Side-chain replacements in a minibinder against a putative nitroreductase

The target was the putative nitroreductase TM1586 domain-containing protein from Bacillota.

Target sequence: MENFSVYEKVQKRISVRSYSSRPVEDKLRLELETYMEGMGSGPFGTSPRFKLLDLEPLDKKELQSLGTYGFIRGARLYLLSAVKKKPGAMEDLGFCLEQIILKATSLGLGTCWLGGTFKRAAFARQMDLQAGELLPAITPVGYPADKLNHTDQLVRRAIKAKKRKPWSELFFCPDGKTPLSEKEAGPYRDPLEAVRLGPSATNRQPWRIIKDKSGHYHLYLQENKLYKRLLGKIRIQNIDMGIAMCHFALVAEEQNLPGRWAIEPEALAFPGRQYIATWSEN

Starting binder sequence: VNEELYNFMLELLEEIDEMIENGEDYDDIAGGVEYEMTEEEYEELEEAYEAAMAEFLKRRDARRR

Predicted structure:
């Protein structure tokens, strides 16, 4: 059980691209590092490794090689990730890194998922990336440059919720066609809403969920024909699936809905979608 | 350089920049590389991405003068 409201931090988390020069205090860095060290594996059994990289002590040559192509400004602290190459590793990375992002959000720190807009080789050297590892994503961590007042924060949350795909495009009854209502979700309304509010690559929102007759939730990746044709062996949206699994599981646990993600061998076919995992109650 | 990959990457970068410039309620970028990819396939992807990024930056700098 997290020591902060997970659902509230899911709503609060936004992409922060401009950062204040205010340093993240040693106490907060220690809280984050302790949180990272206490984490277990993701739902597929991978334990990603993480490093907080402080840019402040780096020399000019090192700093020039590290970059985010102008997509991030002013950040001094970056959270780096590494995973071993194996099935499920991207989902586990998404699951585990999003937990750290929600923790950072609870500490008042901003973040921004970066899966492609960073100089990967340079960050990999700072991580001492080993043979057989990937560095799929990083995030800056720090105080936002523009501190939003409470009214602006509430407006941003409302706009975020309004711009996400509606429930009827994401969540389905057992036939995989009839939209699942909030009433039919019952106690799982908040876990599902947390999935809907989650981040995704270029905001593609590729998660789709079927609630079956037994009350289990089956997660699918909405296939993109262009991605599949061009990048056949690339599963760039599997991180998005891990993030969704994190939001669902943590909110469900927070609300006393015990369960777990696992592979269901007899999962229902869902045309045009790739099966990922099933949530079952304990 | 694989031209189709290059064009796909360039369009993706332009889409991201447009969303940021418009102040749209888009939150994040995530991605990864599948374990089953050979080293040669990975290098081809990285080459196309680097070429697309270079072209994207050239275009963005021209727009922001």
């Amino acid at each position: 059980m997290e020591n902060f409201s997970v659902y509230e931090k899911v709503q609060k988390r936004i992409s922060v691209r401009s950062y204040s020069s205010r340093p993240v205090e040693d106490k907060l860095r220690l809280e984050l590092e302790t949180y990272m060290e206490g984490m277990g594996s993701g739902p597929f059994g991978t334990s990603p490794r993480f490093k907080l990289l402080d840019l402040e002590p780096l020399d000019k040559k090192e700093l020039q090689s590290l970059g985010t192509y102008g997509f991030i400004r002013g950040a001094r602290l970056y959270l780096l990730s590494a995973v071993k190459k194996k099935p499920g590793a991207m989902e586990d990375l998404g699951f585990c890194l999003e937990q750290i992002i929600l923790k950072a959000t609870s500490l008042g720190l901003g973040t921004c998922w970066l899966g492609g807009t960073f100089k990967r080789a340079a960050f990999a050297r700072q991580m001492d990336l080993q043979a057989g590892e990937l560095l799929p994503a990083i995030t800056p961590v720090g105080y936002p440059a523009d501190k939003l007042n409470h009214t602006d924060q509430l407006v941003r949350r409302a706009i975020k919720a309004k711009k996400r795909k509606p429930w009827s495009e994401l969540f389905f009854c057992p036939d995989g066609k009839t939209p699942l209502s909030e009433k039919e979700a019952g106690p799982y309304r908040d876990p599902l809403e947390a999935v809907r509010l989650g981040p995704s690559a270029t905001n593609r929102q590729p998660w789709r969920i079927i609630k079956d007759k037994s009350g289990h939730y089956h997660l699918y990746l909405q296939e993109n024909k262009l991605y599949k044709r061009l990048l056949g062996k690339i599963r760039i949206q599997n991180i998005d699936m891990g993030i969704a699994m994190c939001h669902f599981a943590l909110v469900a646990e927070e609300q006393n809905l015990p369960g777990r993600w696992a592979i269901e061998p007899e999962a229902l076919a869902f045309p045009g979608r790739q099966y990922i995992a099933t949530w079952s109650e304990n | 350089v694989n031209e189709e990959l290059y064009n796909f990457m360039l369009e993706l970068l332009e889409e991201i920049d447009e969303m940021i410039e418009n102040g749209e309620d888009y939150d994040d970028i995530a991605g990864g590389v599948e374990y089953e990819m050979t080293e040669e396939e990975y290098e081809e992807l990285e080459e196309a991405y680097e070429a697309a990024m270079a072209e994207f930056l050239k275009r963005r700098d021209a727009r922001r003068r």

All structures, and whether each change strengthened or weakened binding, were computed predictions that no experiment checked.

The first variant, p.Ile20Leu, was predicted to be harmful. Ile20, in the binder's first helix, had rested against target Arg17 and Phe71. Leucine branches farther from the backbone and may have fitted less well, but the variant could not be placed reliably enough to tell. The starting binder remained the template, the best design so far and the basis for the next variant.

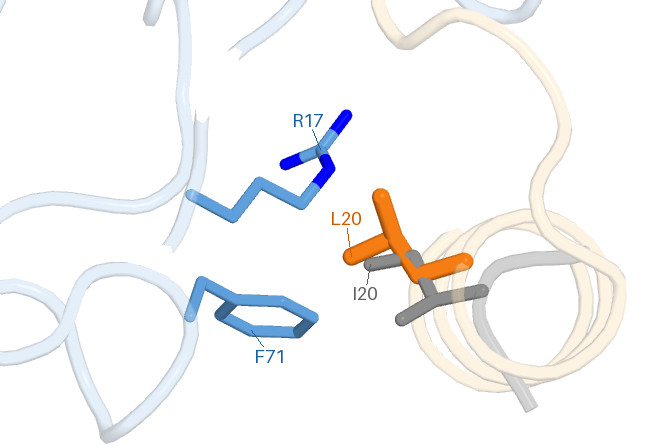
The p.Ile20Leu variant laid onto the template's pose by target Arg17 and Phe71, with the old side chain gray, the new one orange and target residues blue. Dashes in these pictures mark polar contacts in a single prediction; the text counts only contacts that most of the models share.

The combination p.Asp28Tyr + p.Val33Trp + p.Tyr49His was predicted to be helpful. In the loop between the binder's helices, Asp28 had only grazed target Trp113, Ala201 and Thr202, whereas Tyr28 lay against target Gly116 and Thr117 and made a backbone hydrogen bond with Gly115. Binder Trp33 touched target Leu134 more lightly than valine had, and His49 in the second helix kept the bond to the target's Gly116 backbone. The added aromatic packing may have contributed, though no replacement was tested alone. All three entered the template.

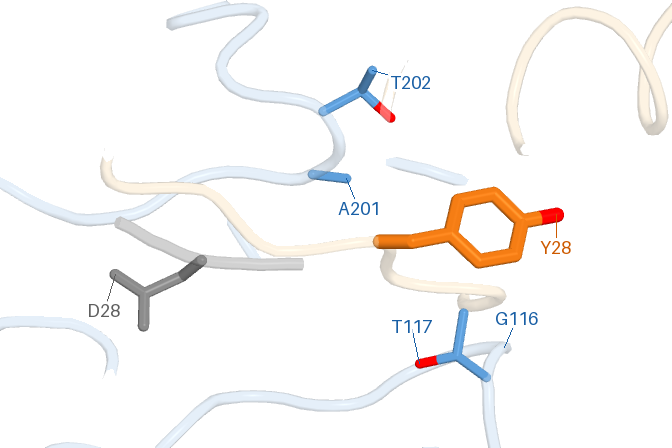
Position 28 in p.Asp28Tyr, with the earlier binder laid onto the variant's pose near target Gly116, Thr117, Ala201 and Thr202.

Next, p.Glu34Ala was predicted to be harmful. Glu34 in the binder loop had formed a salt bridge with target Arg235. Alanine instead met target Lys233 and Ile234, the binder shifted, and its Asp27 lost a backbone bond with target Thr202. The charge pair had probably helped to position the loop, and Glu34 was kept.

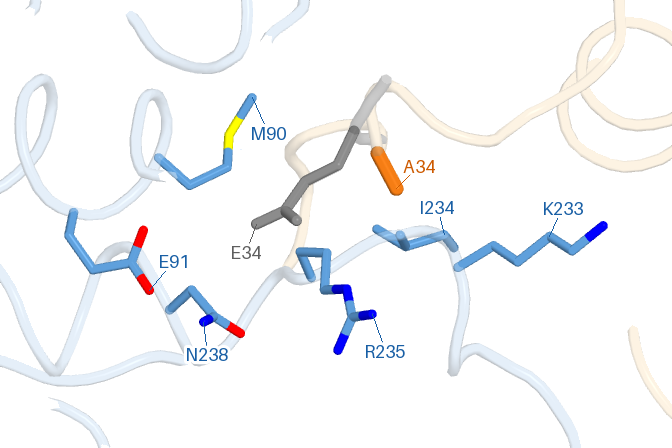
The site of p.Glu34Ala, with target Lys233, Ile234 and Arg235.

The variant p.Asp27Phe + p.Gly31Phe + p.Glu50Asp was predicted to be helpful. Binder Asp27 had sat against target Trp113 and Pro199, while Phe27 lay on target Arg17, Thr202 and Asn203. Binder Tyr28 now occupied the pocket lined by target Trp113, Ser200, Ala201 and Ile243. Farther along the loop, Phe31 met target Gly116 and bonded through its backbone to Gly115, where glycine had made little contact. Position 50, in the second helix, had no lasting contact either way. The added ring packing was a plausible benefit, although the credit could not be divided. This variant became the template.

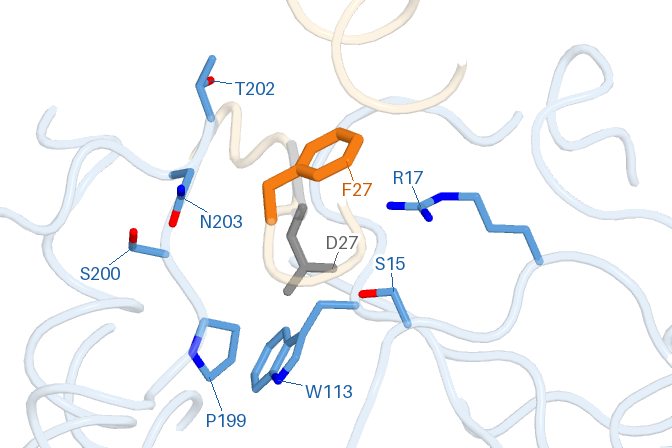
The p.Asp27Phe replacement among target Arg17, Trp113, Pro199, Thr202 and Asn203.

The variant p.Phe8Leu + p.Tyr26Lys + p.Tyr28Asp was predicted to be harmful. Phe8 in the first helix had spanned target Leu226, Tyr227, Leu230 and Leu231, but leucine reached only Leu230. Binder Lys26 gained a backbone bond to target Ser15 while bringing a positive charge close to Arg17. Binder Asp28 made hydrogen bonds around target Gly115 and Thr117 but gave up tyrosine's pocket packing. Lost hydrophobic contact and charge repulsion may have outweighed the new bonds.

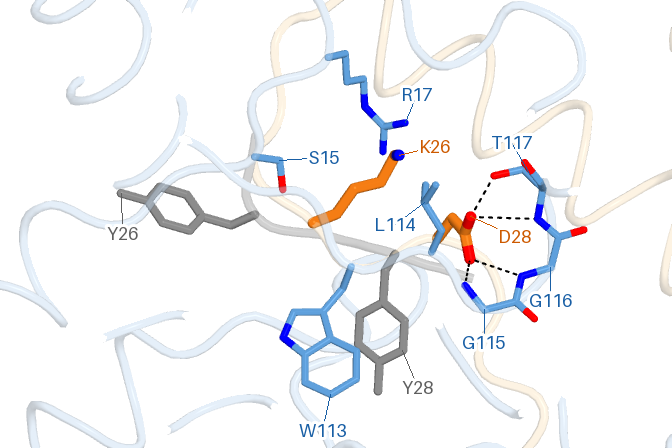
Replacements p.Tyr28Asp + p.Tyr26Lys near target Ser15, Arg17, Trp113, Gly115 and Thr117.

For p.Asp25Phe + p.Phe27Asn + p.Gly32Trp, all in the loop, the predicted effect was very harmful. Binder Asp25 had paired with target Arg156, Phe27 had covered target Arg17, and Gly32 had skimmed target Ile234 and Ile236. No dependable placement emerged, so the lost charge, the lost ring and crowding by tryptophan were only possible causes.

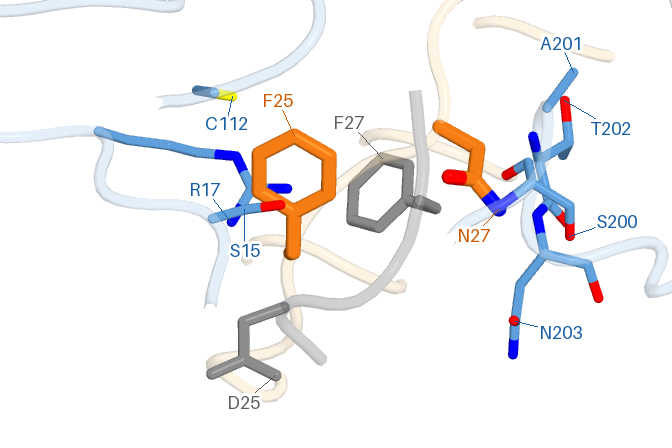
Replacements p.Phe27Asn + p.Asp25Phe laid onto the template's pose near target Ser15, Arg17, Thr202 and Asn203.

The set p.Phe8Trp + p.Leu12Phe + p.Tyr26Lys was predicted to be very harmful. It enlarged first-helix residues that had already reached the target, Phe8 at the patch around Leu230 and Leu12 at Thr202. It also put a positive charge where binder Tyr26 had leaned on target Lys160. Crowding or repulsion was conceivable, but the modelled complex was too uncertain to show either.

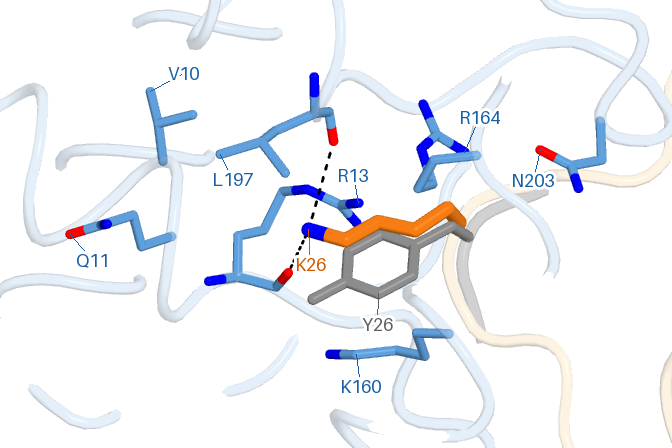
The site of p.Tyr26Lys, with target Arg13, Lys160 and Arg164.

With p.Ile29Asn + p.Met53Phe + p.Arg60Ile, the computed effect was severely harmful. Loop residue Ile29 had touched target Thr117. In the second helix, Met53 had nestled among target Tyr69, Phe71 and Thr117, and Arg60 had donated a hydrogen bond to the Tyr69 backbone. An isoleucine side chain cannot make that bond, and a rigid ring may not fit where flexible methionine did. The new contacts could not be established.

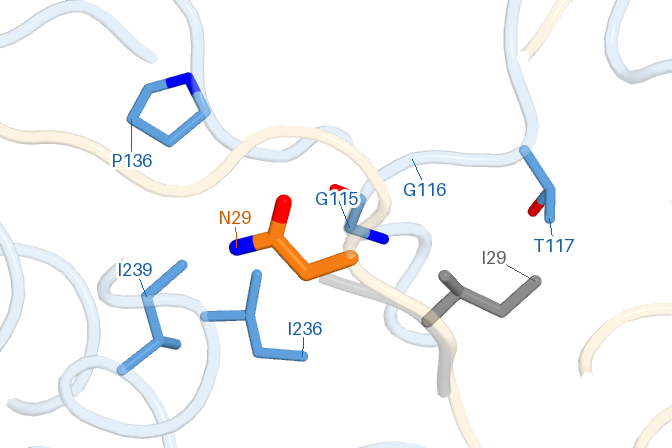
The p.Ile29Asn replacement beside target Gly115, Gly116, Thr117 and Ile236.

The variant p.Tyr28Arg + p.Tyr35His + p.Phe56Ile was predicted to be very harmful. Binder Tyr28 had filled the target's Trp113 pocket, Tyr35 had lain along target Lys85, Lys86 and Pro87, and Phe56 in the second helix had met target Phe71. Burying arginine in a largely nonpolar pocket would be costly, though without a trustworthy structure this remained a guess.

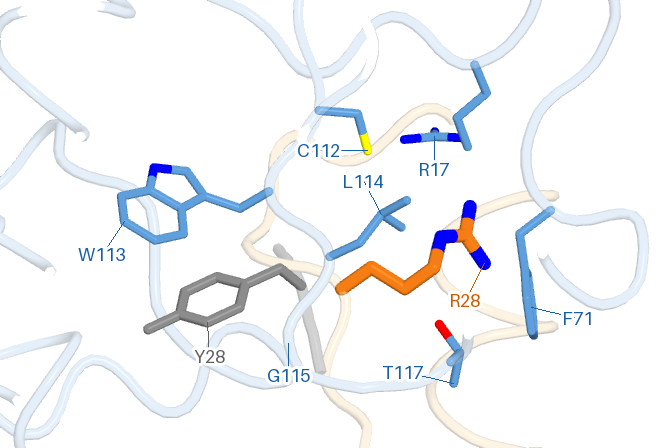
The site of p.Tyr28Arg, with target Arg17, Phe71, Trp113 and Thr117.

For p.Phe27Ser + p.Ala30Asn + p.Phe31Ser, a harmful effect was predicted. In the binder loop, Ser27 only brushed target Arg17, on which the ring had rested. Binder Asn30 gained packing and a hydrogen bond at target Ile236, and Ser31 bonded to target Gly115 and Arg120. These polar additions apparently did not make up for the missing rings.

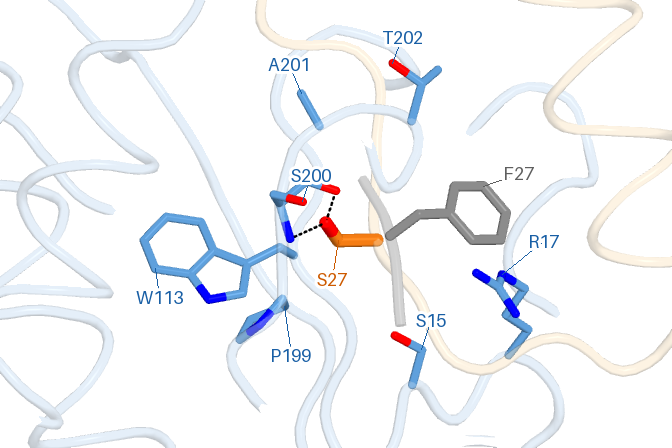
The p.Phe27Ser replacement near target Ser15, Arg17, Ser200 and Thr202.

The loop variant p.Tyr28Phe + p.Trp33Ile + p.Glu34Gly was predicted to be harmful. Binder Phe28 lacked the hydroxyl that had bonded to target Asp240, and it lay outside the pocket, on Gly116 and Thr117. Binder Ile33 kept target Leu134 but lost Lys85, while Gly34 gave up glutamate's contacts with target Arg235. Any of these losses could have mattered.

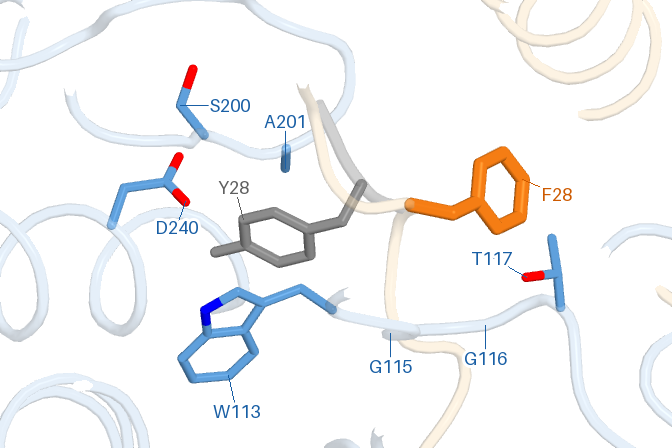
The site of p.Tyr28Phe, with target Trp113, Gly116, Thr117 and Asp240.

Together, p.Asn22Tyr + p.Phe27Glu + p.Arg60Gln were predicted to be very harmful. Asn22 in the first helix had scarcely reached target Ile159, whereas binder Phe27 and Arg60 had engaged target Arg17 and Tyr69, respectively. The variant had no reliable binding arrangement, leaving the cause open, but the result agreed with earlier variants that removed either residue.

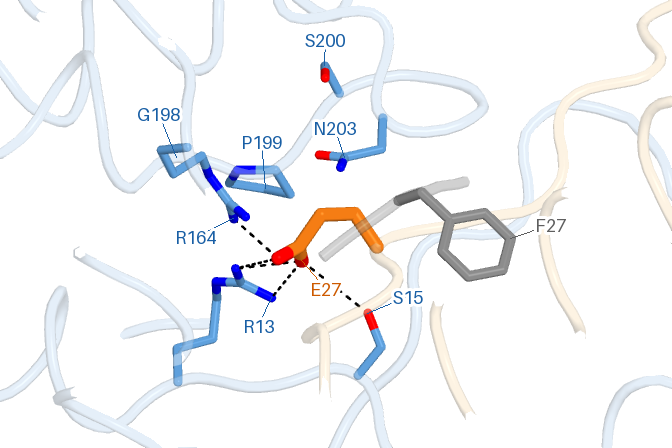
The p.Phe27Glu replacement among target Arg13, Ser15, Arg164 and Asn203.

On its own, p.Tyr28Ile was predicted to be harmful. Binder Ile28 still sat against target Trp113 and kept the backbone bonds with Ser200 and Thr202, but it reached neither Ile243 nor Asp240. This suggested that hydrophobicity alone was insufficient, and that tyrosine's length or hydroxyl mattered.

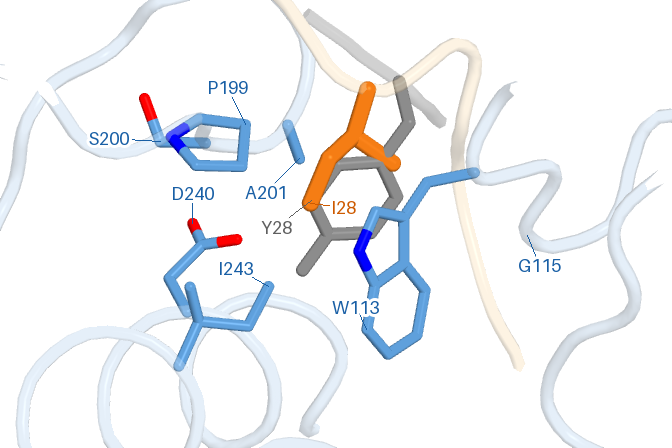
The site of p.Tyr28Ile, with target Trp113, Ser200, Asp240 and Ile243.

In the first helix, p.Glu4Tyr + p.Leu12Asn + p.Met19Asn was predicted to be very harmful. Binder Glu4 had formed a salt bridge with target Arg229, and Leu12 and Met19 had both rested on target Thr202. The binder now docked differently, with its Tyr4 against target Tyr69 and neither asparagine making firm contact. The original side chains had probably helped to anchor this helix.

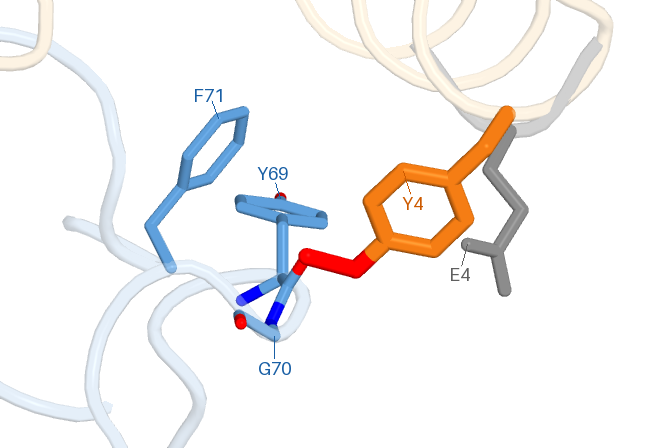
The p.Glu4Tyr replacement, with the earlier binder laid onto the variant's pose near target Tyr69, Gly70 and Phe71.

Back in the loop, p.Tyr28Val was predicted to be very harmful. Valine retained only the packing against target Trp113 and the backbone bond with Thr202. Tyrosine, isoleucine and valine thus formed a series on one template, in which smaller side chains seemed to fill the pocket less well and predicted binding fell accordingly.

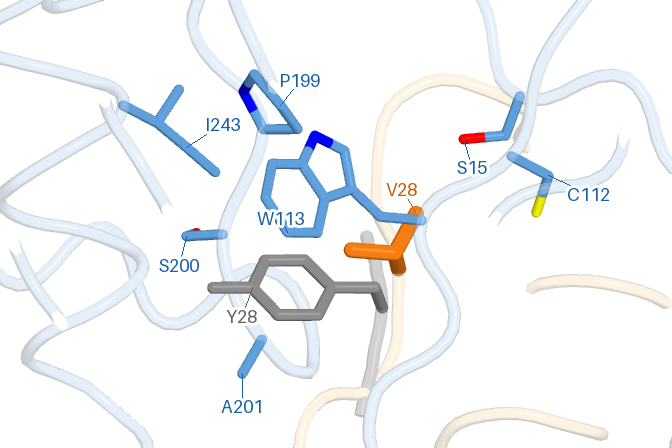
The site of p.Tyr28Val, with target Trp113, Ser200, Ala201 and Ile243.

The single replacement p.Tyr26Phe was predicted to be helpful. Binder Tyr26 had leaned on target Lys160, whereas Phe26 lay on target Arg17, Thr202 and Asn203 and bonded through its backbone to Ser15. Its neighbours moved along by one site: binder Phe27 entered the target's Trp113 pocket, and binder Tyr28 settled on target Gly116 and Thr117. Without a hydroxyl to accommodate, the ring may have tucked in more easily beside Arg17. This variant became the template.

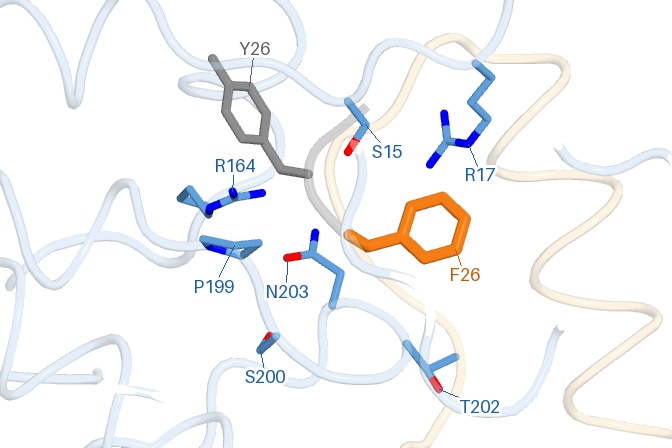
The p.Tyr26Phe replacement among target Ser15, Arg17, Thr202 and Asn203.

With p.Glu4Arg + p.Met19Thr + p.Gly32Leu, the predicted effect was very harmful. Reversing the charge at binder position 4 removed the salt bridge with target Arg229, and binder Thr19 no longer reached target Thr202. In the loop, Leu32 met target Pro136, Ile236 and Ile239, where glycine had made little contact, but this apparently did not offset the losses along the first helix.

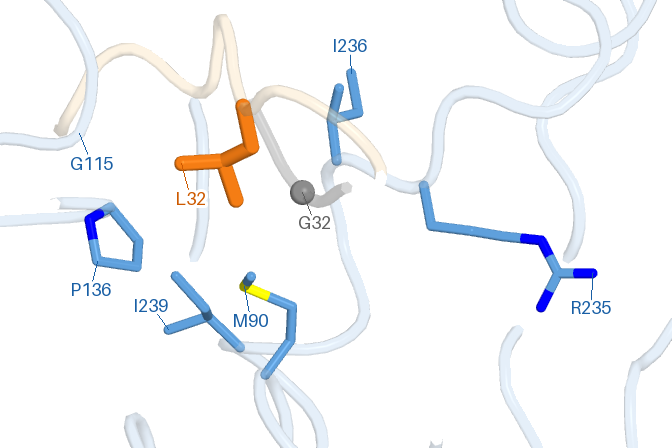
The site of p.Gly32Leu, with target Pro136, Ile236 and Ile239.

The best design overall carried p.Tyr26Phe + p.Asp27Phe + p.Asp28Tyr + p.Gly31Phe + p.Val33Trp + p.Tyr49His + p.Glu50Asp. It was predicted to bind far better than the starting binder, and its interface was modelled with confidence.

Final binder sequence: VNEELYNFMLELLEEIDEMIENGEDFFYIAFGWEYEMTEEEYEELEEAHDAAMAEFLKRRDARRR

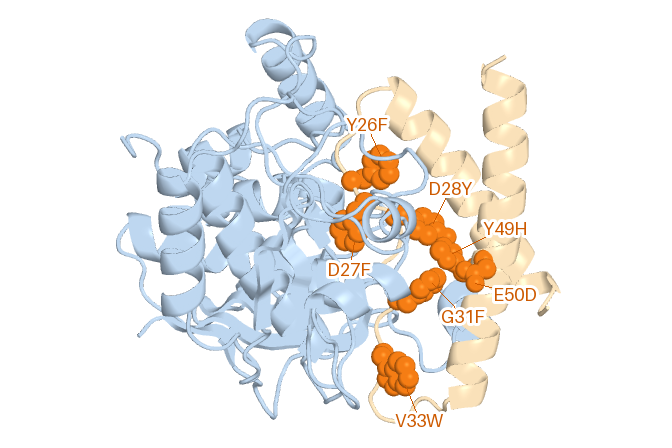
The whole final complex, with the target pale blue, the binder pale orange and side chains that differ from the start as orange spheres.

Above all, the predictions favored a run of aromatic residues in the binder loop: Phe26 over target Arg17, Phe27 in the target's Trp113 pocket and Tyr28 on target Gly116 and Thr117. Because the loop could slip by one residue, these positions were best considered together. The favored design also kept acidic side chains facing basic ones, with binder Glu4 at target Arg229, Asp25 at target Arg13 and Arg164, and Glu34 at target Arg235. Its helices supplied hydrophobic support, with Phe8 on the patch around target Leu230 and Ile20, Met53 and Phe56 around target Phe71, while Arg60 bonded to the target's Tyr69 backbone.

Single replacements predicted to be harmful argued against isoleucine or valine at binder position 28, alanine at 34 and leucine at 20. Less directly, since they came in combinations, the predictions disfavored lysine at 26, polar or charged side chains at 27, charges at 28, and giving up the first helix's salt bridge with target Arg229 or its hydrophobic contacts.